# Design review: a nanobody against HypA

The target was the hydrogenase maturation nickel metallochaperone HypA.

Target sequence: MDDSPHHGAPPDEPHGPVRHVDGNALAGLLADVFAADMTMALLACGHCGQAGPLAAAVVEDDGAAAILRCRSCTRTLLTVLRADGRLSLRIGALARLDVAV

Starting nanobody, numbered sequentially rather than by an antibody scheme: QVQLQESGGGLVQPGGSLRLSCAASGFTVSSYIMVWVRQAPGEGREWVSTIEAKSDTPWYADSVKGRFTIARDNVKNTLYLLMDSLKSDDTAVYYCARHDFDRTWKIYWGQGTQVTVSS

Predicted starting complex, target first:
Amino acid sequence: MDDSPHHGAPPDEPHGPVRHVDGNALAGLLADVFAADMTMALLACGHCGQAGPLAAAVVEDDGAAAILRCRSCTRTLLTVLRADGRLSLRIGALARLDVAV
Amino acid sequence: QVQLQESGGGLVQPGGSLRLSCAASGFTVSSYIMVWVRQAPGEGREWVSTIEAKSDTPWYADSVKGRFTIARDNVKNTLYLLMDSLKSDDTAVYYCARHDFDRTWKIYWGQGTQVTVSS
């Protein structure tokens, strides 16, 4: 009887590969949150000071979370989590986000 | 008054090349983050490329990396987008824009230039 299948609870996460994409991939999601086109929202890194359009940042997306990274210093600026009918924004090293309204 | 005027678009076959120009007046292009954005019919805007103020560090969208080159000529106060190996998916109106660094929410747009890649 090699039948002891107990296992710890696995993480309840998608297991797809992490995709490295530009911020064009995220602008559409955030447009519903801010009621604005987020492609050209100004993004400023609090660590290195680099500023530019949100779409120019690097996004790491594994299906459960999208991590927005500074293209210059690679610090996490913002993490977007989608779960349970909620969208959660975790602020990292983001110093400034300007949205045209 | 800030003005941006794009030119250089046109009809080109797949695999072809174009150079887009964005002549600027009312400001110095090297002092601002300058951006190329495109919009295909029925689609949202897609960021294409950025060149940083002062450092001239370029950044490219994944869809154009290795094929497009952003540059500026500070003597002519003009931003360029050199497009090589064009594909049908590159068909769009291309806009240059100045993104206000650290000041206002305003983005200054040109009128756009049409690029059509078609056999």

All structures and binding outcomes here are computed predictions, not measurements.

## 1. D102V

With the starting nanobody as the template, D102V replaced a CDR3 aspartate that had no consistent contact with HypA. Against the target, this form was predicted to perform on a par with the template. Valine found no steady partner either, which may explain why removing the charge mattered little.

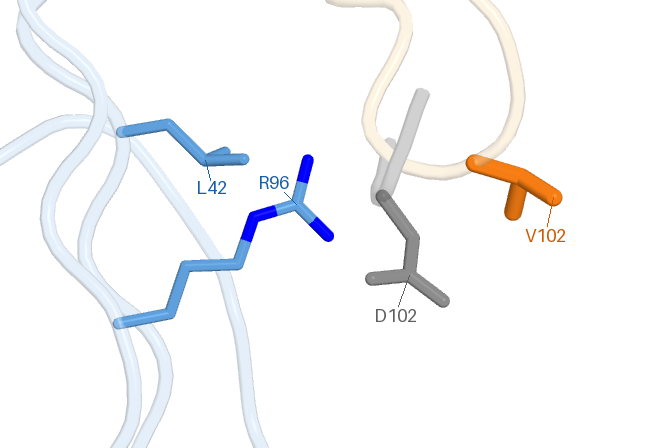
D102V near target L42 and R96, with the old side chain in gray, the new one in orange and target residues in blue. The close-ups each come from a single predicted structure, whose polar contacts are dashed; the text goes by what most predictions agree on, which may be fewer bonds.

## 2. I33M

I33M changed a CDR1 isoleucine that grazed target A51. The model estimated that the edit did not change binding. Methionine settled against target G52, but this nonpolar contact apparently added little.

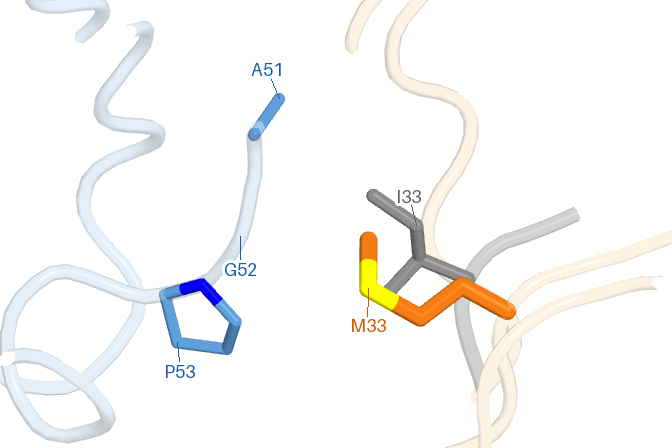
I33M with target A51, G52 and P53.

## 3. D102Y

D102Y put an aromatic ring in place of the unengaged CDR3 aspartate. This form was expected to grip the target about as tightly as the template. Tyrosine only brushed target G49, suggesting that even a large side chain found little to hold here.

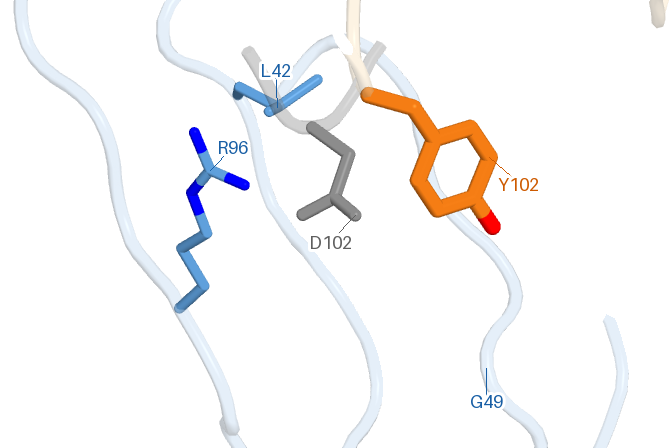
D102Y with target L42, G49 and R96.

## 4. I107V

I107V shortened a CDR3 isoleucine that rested on target M40. Placed in the template, it left predicted binding about where it was. Valine still reached that methionine, so the extra methyl group seemed dispensable.

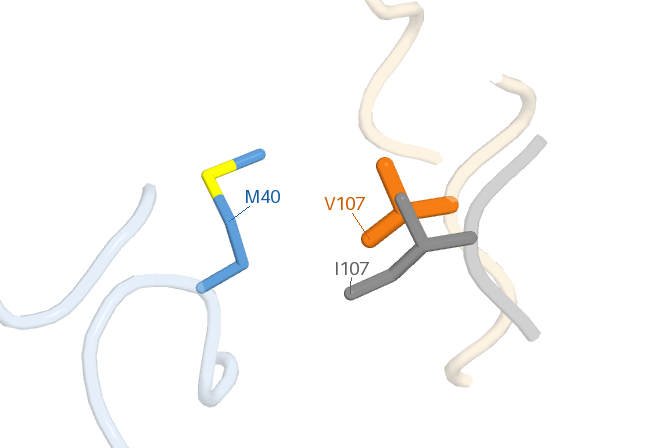
I107V beside target M40.

## 5. I33F

I33F enlarged the CDR1 isoleucine at the edge of target A51. Compared with the template, its modelled binding was judged equivalent. Phenylalanine made the same marginal contact, so the added bulk appeared to bring no useful packing.

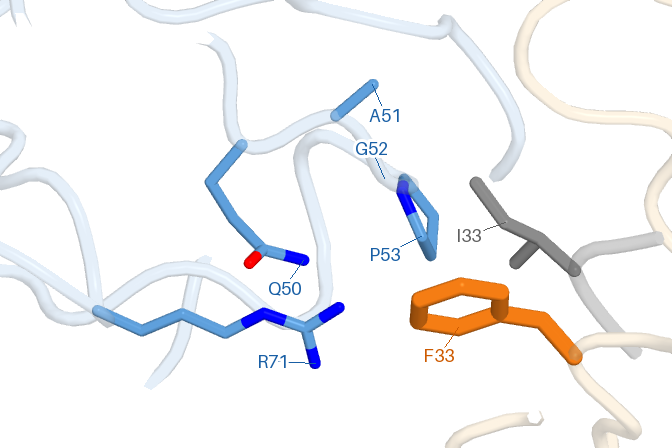
I33F with target Q50, A51, G52, P53 and R71.

## 6. D100M

D100M replaced a CDR3 aspartate in faint contact with target L42. The variant was computed to bind about as tightly as the template. Methionine lay against target A41, L42 and D98, while binder F101 lost its contact with target A51. The gain and loss may have cancelled.

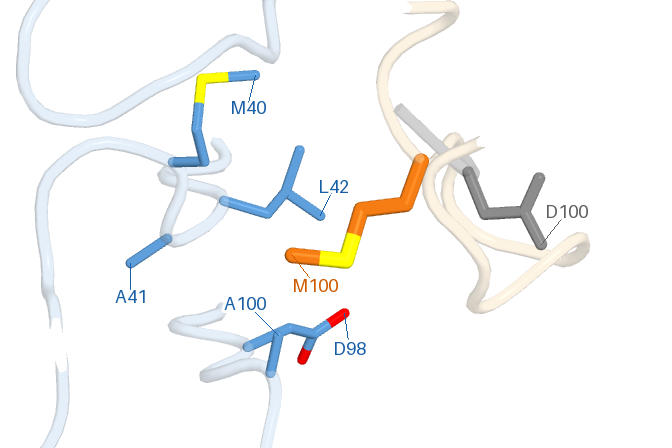
D100M with target M40, A41, L42, D98 and A100.

## 7. T50K

T50K placed lysine in CDR2, where threonine lightly touched target P53 and A56. Against the target, this form was predicted to perform worse than the template, which remained the starting nanobody. The complex could not be modelled reliably, so no contacts explain the result. A long, charged side chain may simply have fitted poorly beside these nonpolar residues.

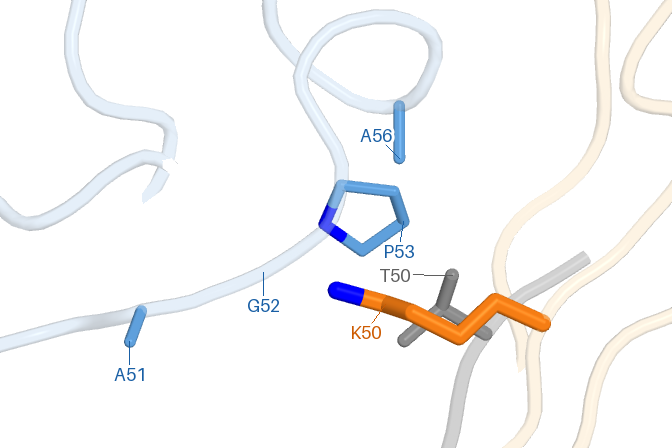
T50K with target A51, G52, P53 and A56.

## 8. E52Q

E52Q exchanged a CDR2 glutamate, which only skimmed target Q50, for its neutral amide counterpart. The model estimated that the edit greatly boosted binding, and this variant became the template.

Glutamine formed a hydrogen bond with target Q50. Binder W59 also gained packing against that residue, as did binder W47 against target P53. An amide can donate as well as accept hydrogen bonds and costs less to bury than a carboxylate, which probably let this part of the interface close more snugly.

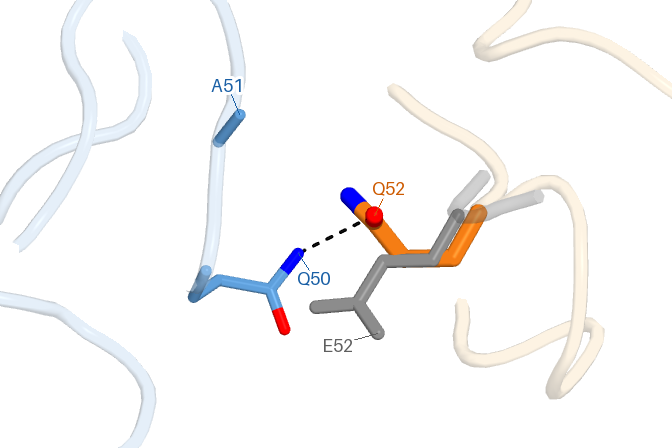
E52Q beside target Q50 and A51.

## 9. I33Q

I33Q introduced an amide in CDR1, where isoleucine now sat against target A51. This form was predicted to grip the target more tightly, and the edit joined E52Q in the template.

Glutamine made a hydrogen bond to the backbone of target A51. Binder F101, W105 and I107 gained contacts with target G52, L43 and L42, respectively, although binder V35 lost target M40 and P53, and binder W47 also lost P53. The backbone bond was the likely benefit, since the methionine and phenylalanine side chains tried in the earlier template offered no comparable donor.

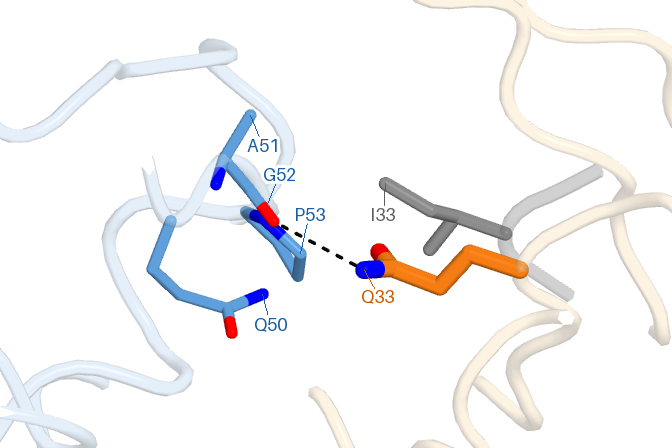
I33Q with target Q50, A51, G52 and P53.

## 10. W105P

W105P removed a CDR3 tryptophan that spread across target L42, L43, A44, A51, R96 and D98. Placed in the template, it left modelled binding roughly unchanged and was not kept.

Proline retained only glancing contact with target L42, R96 and D98. Binder H99 took over from F101 against target G52, and binder I107 lost target L42. The contacts do not explain why so much packing could be spared.

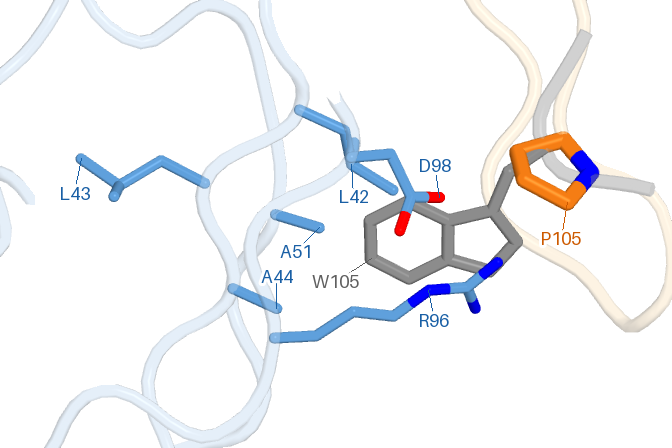
W105P with target L42, L43, A44, A51, R96 and D98.

## 11. Q33D

Q33D replaced the CDR1 glutamine that bonded to the backbone of target A51. Set against the template, its predicted binding was judged far worse, and Q33 stayed.

Aspartate scarcely reached target A51, and the hydrogen bond disappeared. Binder W105 lost target L42, L43 and A44, while binder V35 regained target M40. Shorter and unable to donate a hydrogen bond, aspartate probably brought an uncompensated charge close to the target backbone.

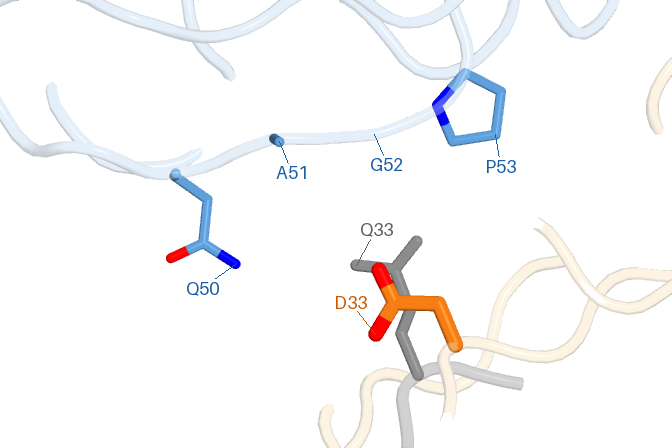
Q33D with target Q50, A51, G52 and P53.

## 12. I107A

I107A trimmed the CDR3 isoleucine that now leaned on target M40 and L42. The variant was computed to bind less tightly than the template and was set aside.

Alanine held no steady contact, and binder W105 lost target L43 and A44, although binder V35 regained target M40. Given the earlier tolerance of valine, this position seemed to need enough nonpolar length to reach that methionine.

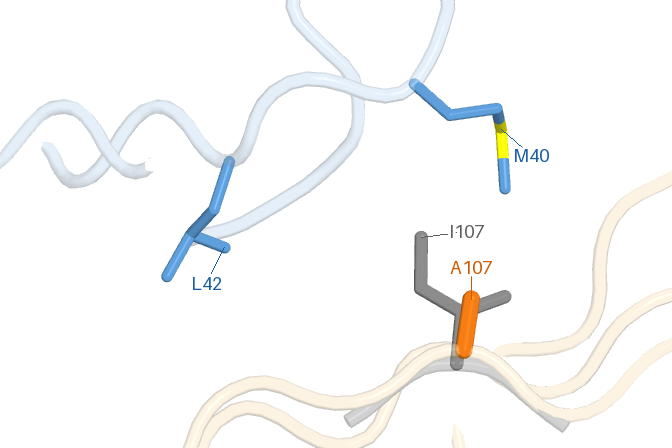
I107A with target M40 and L42.

## 13. F101N

F101N put a small amide in place of a CDR3 phenylalanine lying against target L42, A51 and G52. Against the target, this form was predicted to outperform the template, and the edit was carried forward.

Asparagine stayed against target A51 and added a hydrogen bond to its backbone. Binder H99 gained a bond to the backbone of target M40 and contact with target G52, and binder V35 returned to M40. Binder W105 lost target L43, A44 and R96. The backbone bonds plausibly outweighed the lost aromatic packing.

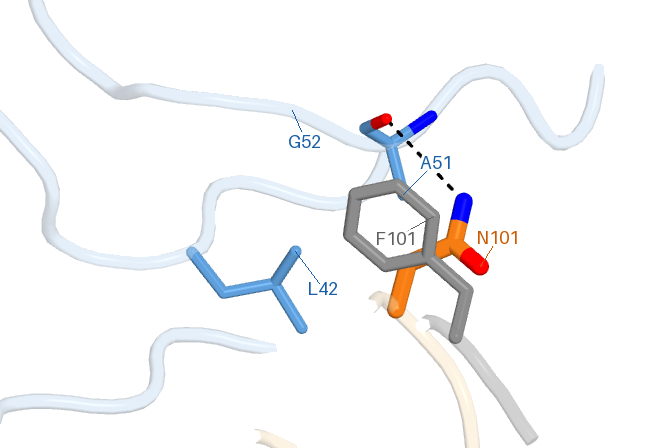
F101N with target L42, A51 and G52.

## 14. D100N

D100N neutralized the CDR3 aspartate next to binder N101, a side chain that still only grazed target L42. The model estimated that the edit diminished binding, so it was dropped.

Asparagine touched target L42 just as lightly, but binder N101 lost its bond to target A51. Binder W59 traded target S72 for A56, and binder W105 traded target A41 for R96. Aspartate may have acted indirectly, holding the loop in a shape that positioned N101.

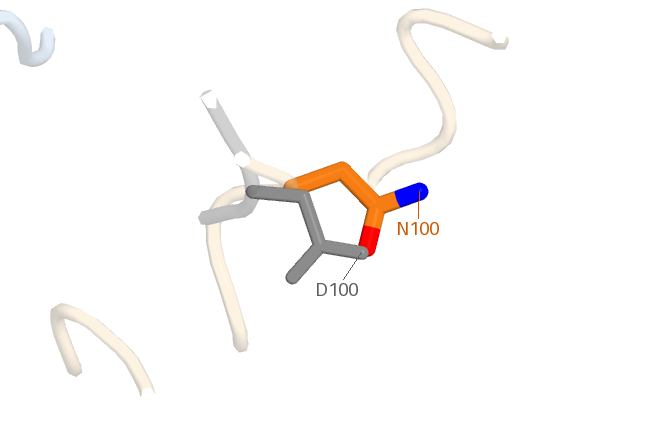
D100N, with no target residue near enough to be drawn.

## 15. D100T

D100T gave the same CDR3 position, on the fringe of target L42, a branched, uncharged side chain. This form was expected to grip the target less tightly, and D100 was retained.

Threonine kept the faint contact, and binder N101 again lost its bond to target A51. This supported an indirect role for aspartate. D100M may have been tolerated because it added packing and was tested alongside F101, when there was no such bond to lose.

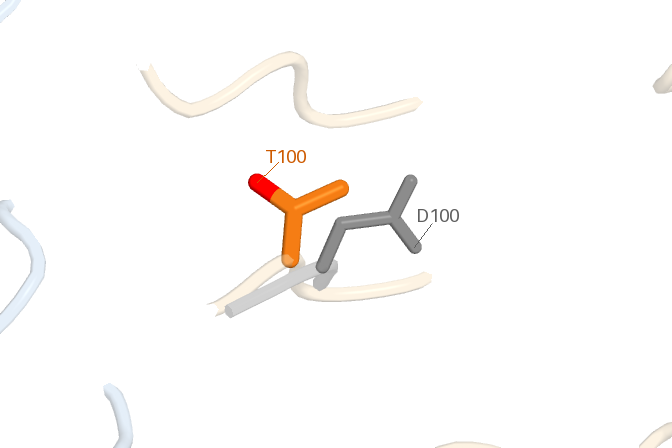
D100T, with no target residue close enough to show.

## 16. W59S

W59S removed a CDR2 tryptophan that lay across target Q50, R71 and S72. Placed in the template, it shifted predicted binding unfavorably and was not adopted.

Serine kept only target R71, and binder Q33 lost its bond to the backbone of target A51. The broad ring probably both covered this patch and steadied the neighboring polar contacts.

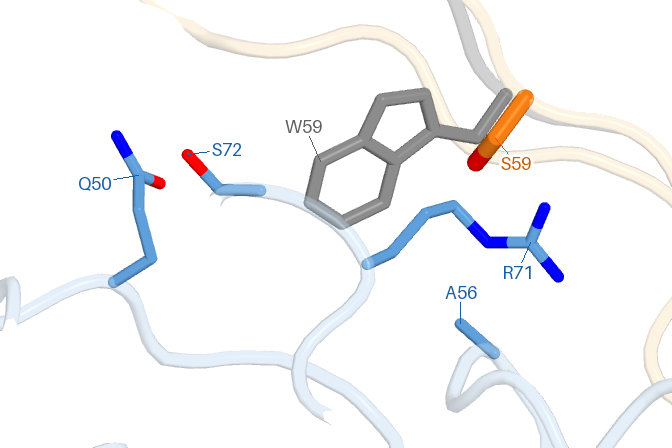
W59S with target Q50, A56, R71 and S72.

## The final design and what HypA wants

The best design combined E52Q, I33Q and F101N. It was predicted to bind far better than the start, with moderate confidence in the modelled interface.

Final sequence: QVQLQESGGGLVQPGGSLRLSCAASGFTVSSYQMVWVRQAPGEGREWVSTIQAKSDTPWYADSVKGRFTIARDNVKNTLYLLMDSLKSDDTAVYYCARHDNDRTWKIYWGQGTQVTVSS

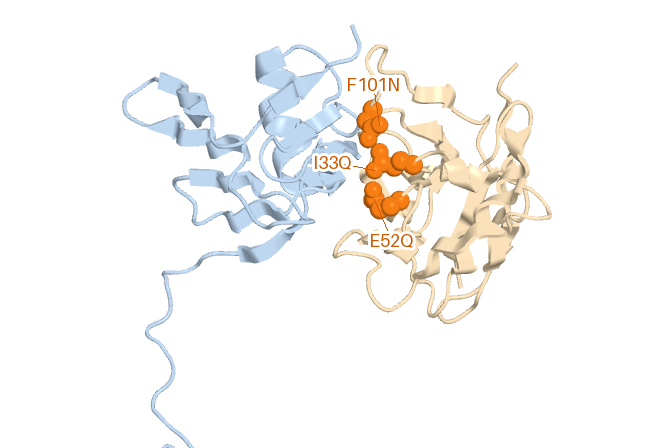
The final complex, with HypA in pale blue, the nanobody in pale orange and the side chains changed by I33Q, E52Q and F101N as orange spheres.

The predictions favored neutral amides facing the target strand at Q50 and A51. Binder Q52 bonded to target Q50, while binder Q33 and N101 bonded to the backbone of target A51. They also favored keeping the large aromatic W59 beside this group, D100 in apparent support of N101, and a nonpolar side chain at least as large as valine at binder position 107.

Target M40 was surrounded by binder V35, V37, H99, I107 and W109. Elsewhere, binder R45 formed a salt bridge with target D37, binder W47 covered target D22, A55 and A56, and binder D62 met target V21 and D22. Of these binder positions only 107 was varied, so the needs of the rest remain untested.

Extra hydrophobic bulk at binder positions 33 and 102 brought no predicted gain, and W105 mattered less than its contacts suggested. On the binder, the predictions argued against aspartate at 33, glutamate at 52, lysine at 50, serine at 59, alanine at 107, and asparagine or threonine at 100 once N101 was present.